# Nanobody substitutions against an endonuclease from Candidatus Bathyarchaeota archaeon

Target endonuclease: MSKPFDIELAKKARKKEVGLVEKLKQLFKTLRVELGPGKNHDIELFLGNRKIAAIEVEVVRQDRWNKIKTKYPTVRWSAAKKRYATEEIPVFMASTPDDLSDIFVIDARTWVREGREEKERFVRAGGKTYVYRKGGEEPFWAIDKNKVHWGYDGLEEYILKTLGLA

Starting nanobody, numbered sequentially along the chain: QVQLVESGGGLVQAGGSLRLSCAASGFTVSTDTMHWYRQAPGKEREWVAAIIRRGGVTHYADSVKGRFTISRDNAKNTVYLQMNSLKPEDTAVYYCNVFINDDYGRTLDYWGQGTQVTVSA

This is the structural model for those sequences.
Amino acid sequence: MSKPFDIELAKKARKKEVGLVEKLKQLFKTLRVELGPGKNHDIELFLGNRKIAAIEVEVVRQDRWNKIKTKYPTVRWSAAKKRYATEEIPVFMASTPDDLSDIFVIDARTWVREGREEKERFVRAGGKTYVYRKGGEEPFWAIDKNKVHWGYDGLEEYILKTLGLA
Amino acid sequence: QVQLVESGGGLVQAGGSLRLSCAASGFTVSTDTMHWYRQAPGKEREWVAAIIRRGGVTHYADSVKGRFTISRDNAKNTVYLQMNSLKPEDTAVYYCNVFINDDYGRTLDYWGQGTQVTVSA
Repeated sequence: MSKPFDIELAKKARKKEVGLVEKLKQLFKTLRVELGPGKNHDIELFLGNRKIAAIEVEVVRQDRWNKIKTKYPTVRWSAAKKRYATEEIPVFMASTPDDLSDIFVIDARTWVREGREEKERFVRAGGKTYVYRKGGEEPFWAIDKNKVHWGYDGLEEYILKTLGLA
Repeated sequence: QVQLVESGGGLVQAGGSLRLSCAASGFTVSTDTMHWYRQAPGKEREWVAAIIRRGGVTHYADSVKGRFTISRDNAKNTVYLQMNSLKPEDTAVYYCNVFINDDYGRTLDYWGQGTQVTVSA
């Protein structure tokens, strides 16, 4: 029997997006940060009342976050995420551990252009760590650590520079 | 307490120029992003221009780009809107605005009372 839609998991994910919005509002001094309407992007960014960018958020388990920090950034791949690179307003991809303690952010165009498909999941064998697909159709999409912005410090400045506003 | 006071509006013929001023108190104009908006009768308030905090990068609505210039004078704590090549469709009340996010995530919008610009044909 296929897994039914998990309304409680969806509510939990939305709660994390709200928490991130509140955290970004404390940090951002130029851009207005708003929770997205639920059908579109998770977070919307405004200059004045003009929407100029959006953020898509992936919340990851702490053990996956630890591997991201020690190896390289990854997100789950999907065709929908590839389309973010072609939207009229810039879209940023963000990944954060469940407790929102840390983050990395990258604009979708750089993510699509410079990333690579990972076929391995994190499994330790012979002193090496591997990534392989587990229980799903979609691979991870990996990118070099130096292509993302790490942490909350300087995050707004990174976004503003990418938008041509700094 | 944050206060914004606009001045410099008036009646001008099409093709003319005006400079609007926004005198600020209660904060430093260079540390916050400043905006101009306008509202014509019966229409929604329209964003016109912004000058970004610190470095002063400017951004404009397409309808005014090339004709209007936003600037600031930090010594006078004042923001300006130089409006050139004015058209009748620029007729509106012009508002100065500052947007401040506090350390608790609250969004604080402050507005002046506005200054009327009327452009005659």

All structures and binding outcomes below were computed, not measured.

## CDR1 and the CDR3 periphery

The starting nanobody served as the first template. Thr33Ala shortened a CDR1 residue that lay against target Thr30. It was predicted to hurt binding severely. The mutant could not be placed reliably, suggesting that alanine was too small to maintain this contact.

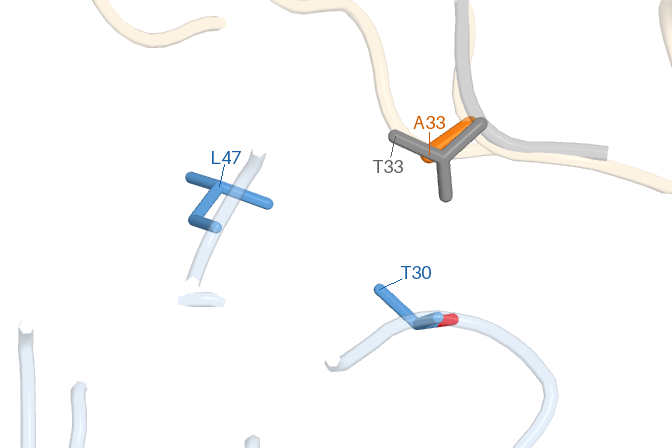
Thr33Ala overlaid on the template pose, with the old side chain gray, the new one orange, and target Thr30 and Leu47 blue. Dashes in these pictures mark polar contacts in a single prediction; the discussion ignores those that don't recur across predictions.

Thr107Val altered a CDR3 residue that only grazed target Lys25 and Arg32. On this prediction, binding would be much weaker. No dependable pose emerged. Valine is similar in size but lacks the hydroxyl, which may therefore have mattered, although the sparse contacts did not explain the loss.

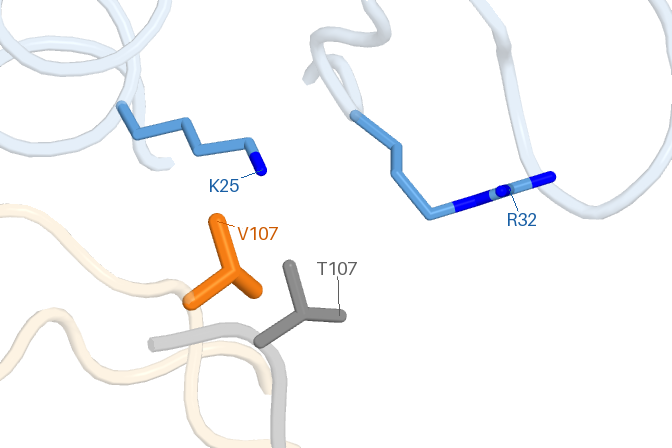
Thr107Val with target Lys25 and Arg32.

Arg53Asp+Gly105Thr replaced a CDR2 arginine resting on target Lys29 and a CDR3 glycine that skimmed target Glu22, Lys25 and Gln26. The mutant showed a large loss in predicted affinity. Its placement was uncertain, and the charge reversal could not be separated from the loss of a flexible glycine.

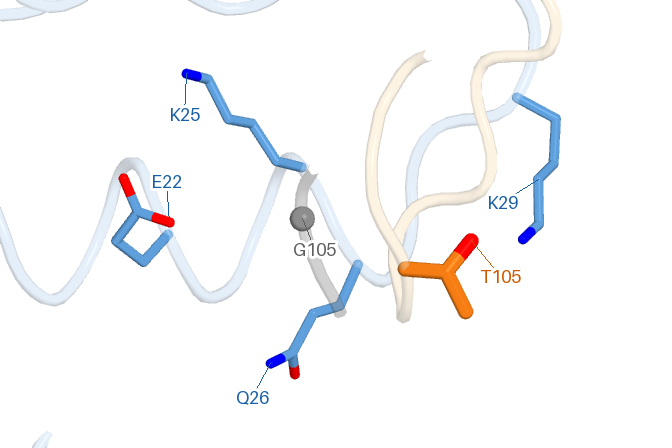
Gly105Thr overlaid on the template pose, with target Glu22, Lys25, Gln26 and Lys29.

## CDR2 and its neighbours

His59Asp changed a CDR2 residue in contact with target Leu47 and Leu165. The mutant was predicted to associate more readily than the template. Aspartate kept both contacts and added a salt bridge to target Arg50, so charge pairing probably accounted for the gain. This mutant became the template.

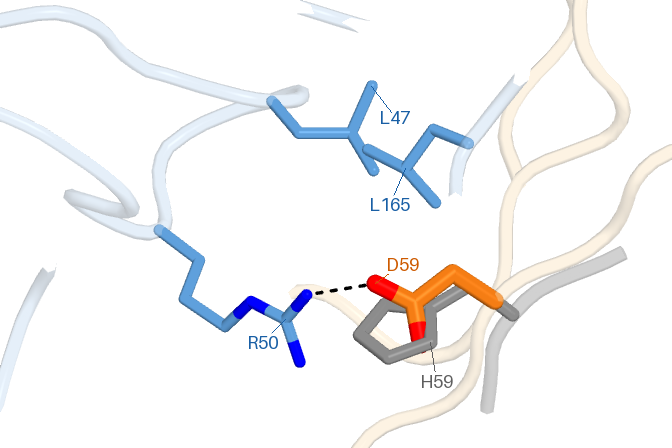
His59Asp with target Leu47, Arg50 and Leu165.

Thr58Ile affected the adjacent binder residue, which had only marginal contact with target Leu165. It greatly impaired modelled binding. No reliable complex was obtained, and the original contact offered little explanation.

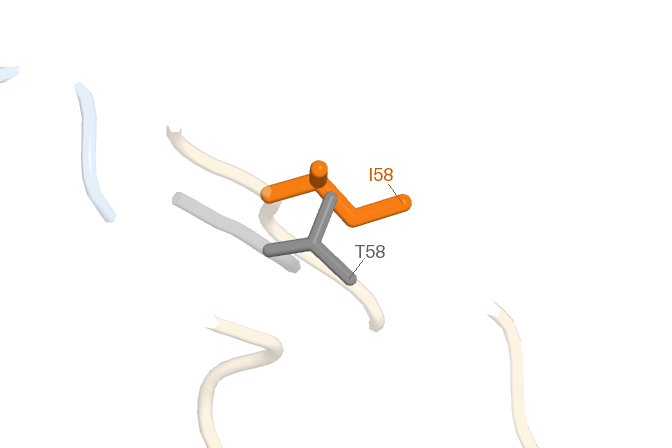
Thr58Ile, with no target residue close enough to be drawn.

Arg53Trp put an aromatic residue in place of the arginine lying against target Lys29. By this calculation, binding would be far weaker. The mutant had no well-defined pose, perhaps because a rigid, bulky ring could not fit where the flexible arginine had.

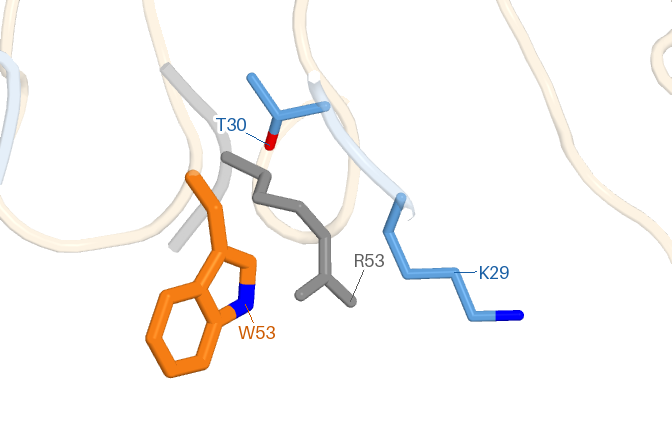
Arg53Trp overlaid on the template pose, with target Lys29 and Thr30.

Thr33Tyr+Asp59Glu enlarged two binder residues. In the template, Thr33 touched and hydrogen-bonded to target Thr30, while Asp59 met target Leu47 and Leu165 and paired with target Arg50. Predicted affinity fell sharply. New contacts could not be assigned with confidence. Crowding by tyrosine or a displaced carboxylate could each have contributed.

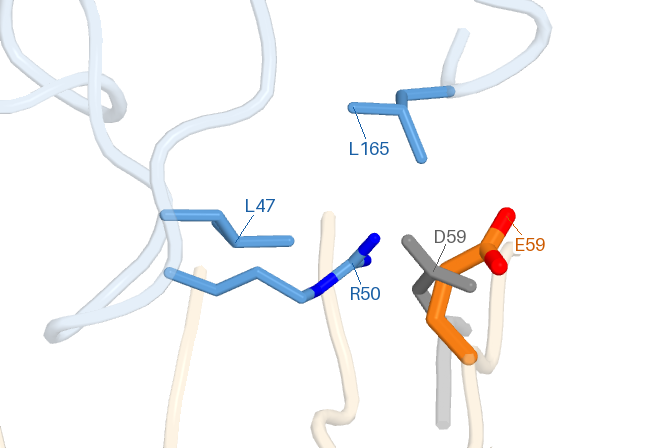
Asp59Glu with target Leu47, Arg50 and Leu165.

## CDR3 and the adjoining loops

Asp32Tyr+Asn101Ser changed a CDR1 aspartate with no persistent target contact and a CDR3 asparagine that hydrogen-bonded to the backbone of target Lys25 and Phe28, also leaning on that lysine. The mutant was expected to bind more readily than the template, and it was carried forward. Binder Tyr32 likewise made no lasting contact, while Ser101 only brushed target Lys25, Phe28 and Lys29. These contacts did not explain the gain, and neither substitution could be credited alone.

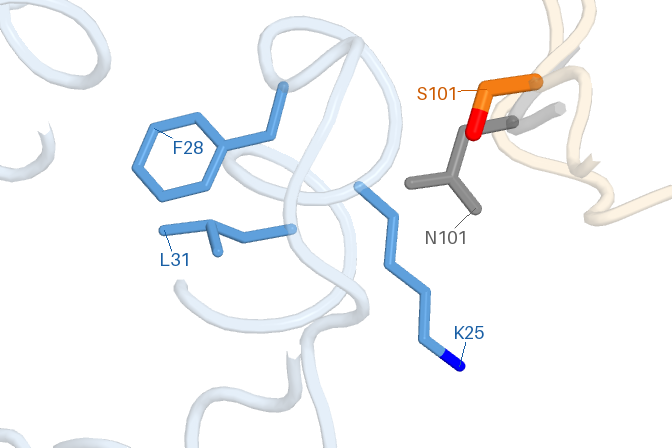
Asn101Ser with target Lys25, Phe28 and Leu31.

Ile52Leu+Phe99Leu altered a CDR2 isoleucine touching target Thr30 and a CDR3 phenylalanine spanning target Thr30, Leu31 and Arg32. The pair was predicted to harm binding greatly. No trustworthy pose remained. Both positions stayed hydrophobic, suggesting that shape mattered at one or both.

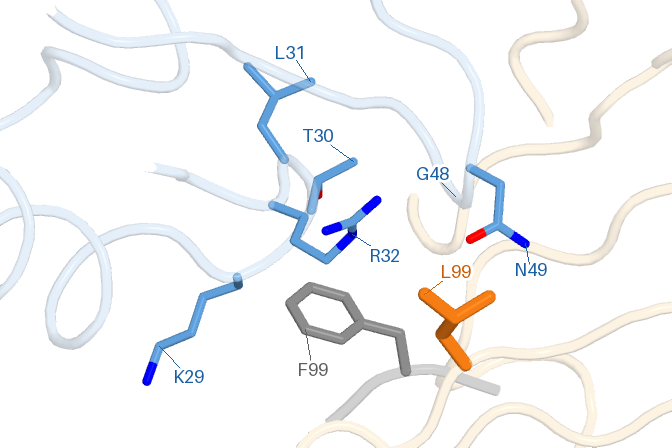
Phe99Leu with target Thr30, Leu31, Arg32 and nearby residues.

Leu108Tyr replaced a CDR3 residue that had no consistent contact with the target. On this prediction, binding would be stronger, and the mutant became the template. Tyrosine did not engage the target steadily either. However, binder Ser101 now hydrogen-bonded to the backbone of target Phe28, and both packed against target Lys29 and bonded to it through its own backbone. The tyrosine may have acted indirectly by settling the loop.

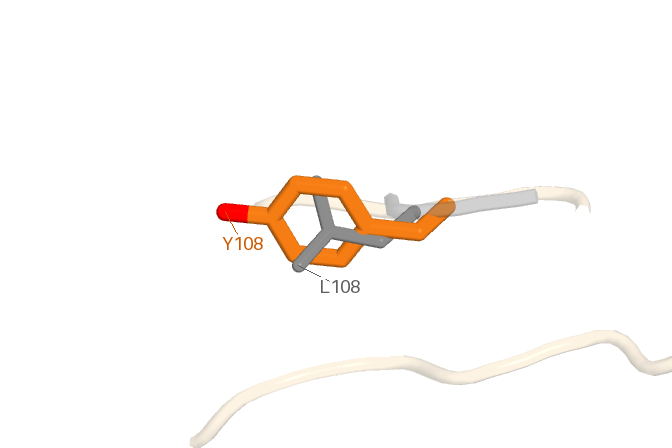
Leu108Tyr, with no target residue near enough to be shown.

Phe99Glu+Ser101Glu introduced two acids into CDR3. The phenylalanine had covered target Thr30, Leu31 and Arg32, and the serine had bonded to target Lys29 and the backbone of target Lys25 and Phe28. The mutant showed a large loss in computed affinity. It could not be positioned reliably. The nearby positive charges on the target apparently did not compensate for replacing the ring, the small polar side chain, or both.

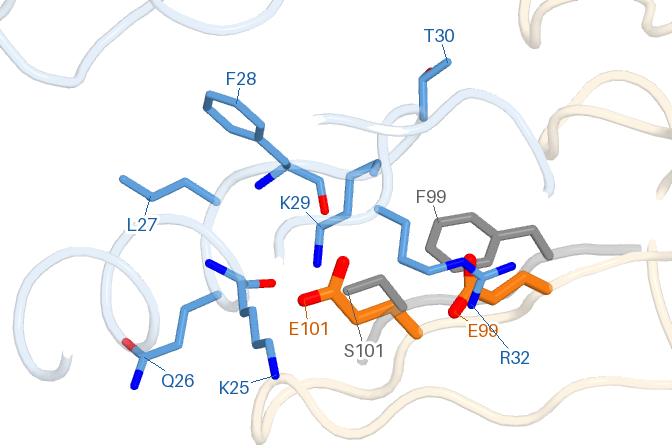
Phe99Glu+Ser101Glu overlaid on the template pose, with target Lys25 through Thr30 and Arg32.

Phe99Gln changed only the ring lying across target Thr30, Leu31 and Arg32. This mutant was predicted to associate far less readily than the template. Its pose was also unresolved. Consistent with the leucine and glutamate double mutants, this stretch of the target appeared to favor a broad aromatic surface.

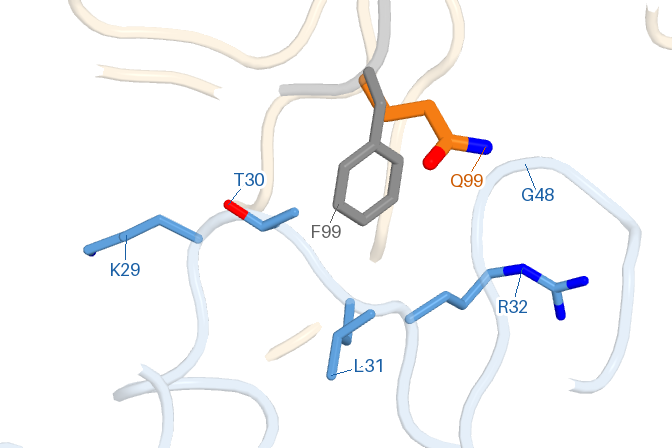
Phe99Gln with target Lys29 through Arg32 and Gly48.

Tyr104Asp+Asp109Gln replaced a CDR3 tyrosine in glancing contact with target Gln26 and the aspartate that formed a salt bridge with target Arg32. Modelled binding suffered severely. Binder Asp104 had no stable contact, and Gln109 hydrogen-bonded to target Asn49 in place of the bridge. Elsewhere, binder Arg53 reached target Thr30 and binder Phe99 reached target Gly48 and Asn49, while binder Thr33 and Tyr37 lost target Thr30 and Asn49, respectively. Loss of the charge pair was a plausible cause, but it was not tested alone.

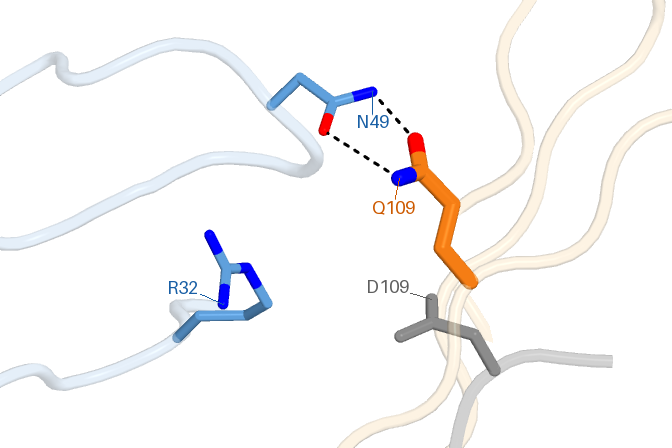
Asp109Gln with target Arg32 and Asn49.

## Around target Lys29, Thr30 and the C terminus

Arg53Gly+Val57Ile removed the CDR2 side chain beside target Lys29 and enlarged the one touching target Leu165 and Ala166. The prediction indicated much weaker binding. Binder Ile57 kept both contacts and Ile52 gained one with target Leu165. Binder Gly53 had no steady partner, however, and binder Thr33 and Trp47 lost target Thr30 and Leu47, respectively. This pattern suggested, without isolating it, a cost from removing the arginine.

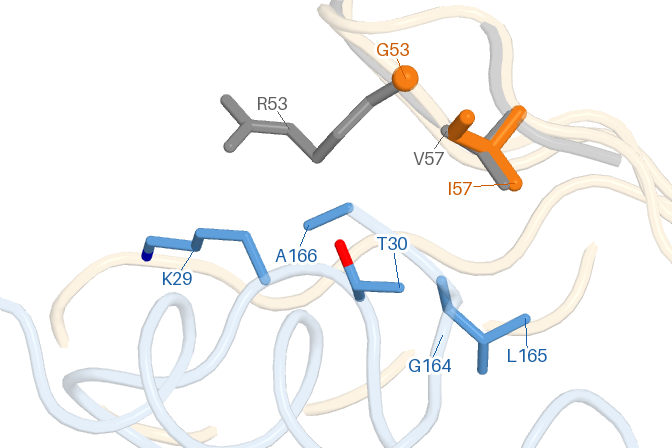
Arg53Gly+Val57Ile with target Lys29, Thr30, Gly164, Leu165 and Ala166.

Arg53Gln exchanged the same neighbour of target Lys29 for a shorter, neutral residue. Predicted affinity fell relative to the template. Glutamine hydrogen-bonded to target Thr30, while binder Thr33 lost both its bond and its packing there. The new bond seemed a poor trade for the original contacts.

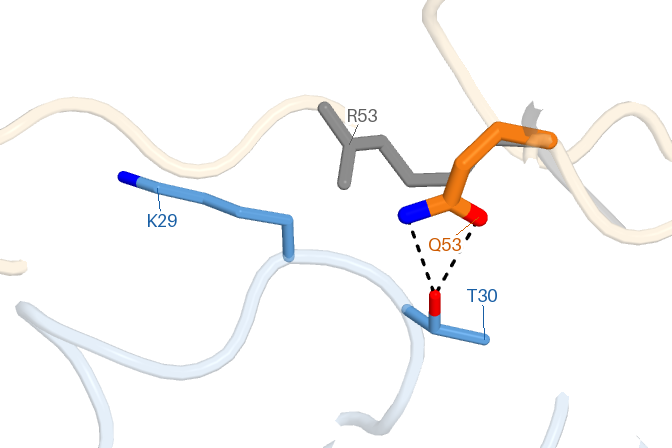
Arg53Gln with target Lys29 and Thr30.

Thr33Ser+Arg53Glu trimmed the threonine bonded to target Thr30 and reversed the charge beside target Lys29. The mutant was computed to bind far less readily. Its pose shifted, leaving binder Ser33 in faint contact with target Thr30 and Leu47, while binder Glu53 touched and hydrogen-bonded to target Thr30 instead of pairing with the lysine. Binder Arg54 formed a salt bridge with target Glu157, and binder Phe99 and Thr107 gained packing with target Gly48 and Arg32, respectively. These additions apparently did not offset the losses, which included binder Trp47 and Ala50 leaving target Leu47 and binder Val57 leaving target Ala166.

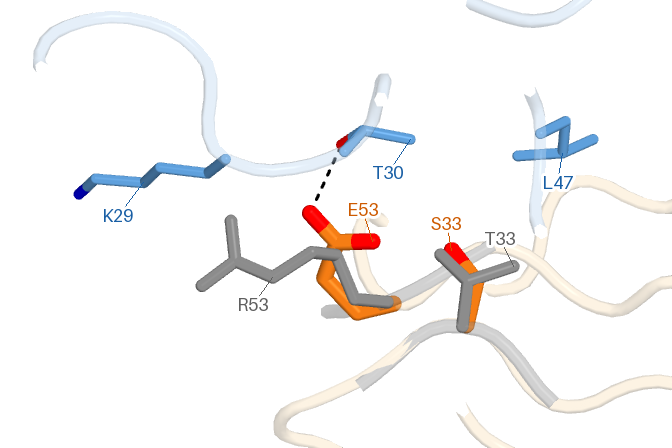
Thr33Ser+Arg53Glu, with the template overlaid on the mutant pose, beside target Lys29, Thr30 and Leu47.

Asp59Ser+Ser101Arg changed the aspartate resting on target Leu47 and Leu165 and the serine bonded to target Lys25, Phe28 and Lys29. It was predicted to hurt binding greatly. Binder Ser59 only skimmed target Leu47, Arg50 and Leu165. Binder Arg101 lay against target Gln26 and bonded to its backbone, but brought a positive charge near target Lys29. That lysine lost its hydrogen bond to the backbone of binder Asp102 and its salt bridge with binder Asp103. Both repulsion and reduced packing may have contributed.

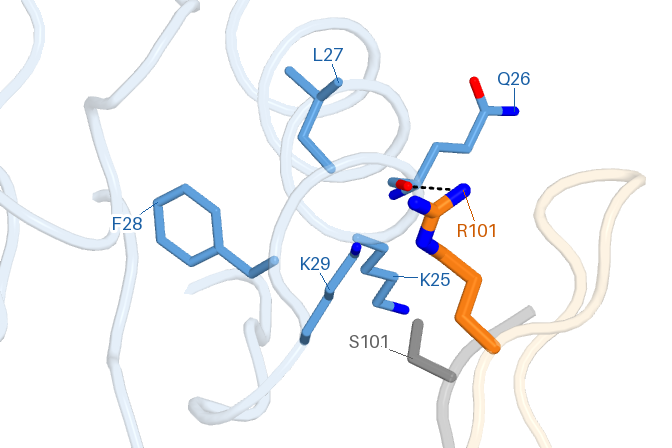
Ser101Arg with target Lys25 through Lys29.

## The whole interface

The best design carried Asp32Tyr+His59Asp+Asn101Ser+Leu108Tyr. It was predicted to bind far better than the starting nanobody, and its interface was modelled with confidence.

Final nanobody: QVQLVESGGGLVQAGGSLRLSCAASGFTVSTYTMHWYRQAPGKEREWVAAIIRRGGVTDYADSVKGRFTISRDNAKNTVYLQMNSLKPEDTAVYYCNVFISDDYGRTYDYWGQGTQVTVSA

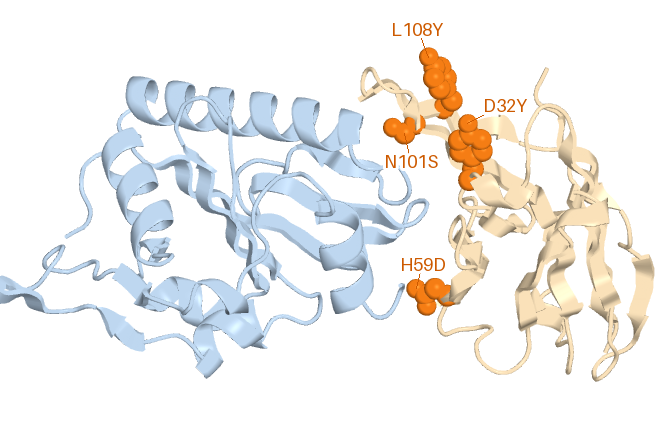
The final complex, with the target pale blue, the binder pale orange, and side chains that differ from the start as orange spheres.

The predictions favored a close fit along target Lys25 to Arg32. On the binder, this meant an aromatic ring at 99, threonine at 33 to pack and hydrogen-bond with target Thr30, and a long, flexible arginine at 53. Small, polar serine at 101 was favored together with tyrosine at 32, and tyrosine at 108 appeared to help indirectly. Binder Asp103 and Asp109 paired with target Lys29 and Arg32, respectively.

A second patch surrounded target Leu47 with binder His35, Trp47, Ala50, Ile52 and Asp59, flanked by binder Tyr37 on target Asn49 and binder Val57 on the target's C terminus. Aspartate was preferred to histidine at 59, although its salt bridge to target Arg50 did not persist in the final model.

The predictions argued against replacing binder Thr33, Arg53 or Phe99, and against making the peripheral Thr58 or Thr107 hydrophobic. On the evidence of double mutants only, they also disfavored large charged residues at 101 and loss of the acid at 109.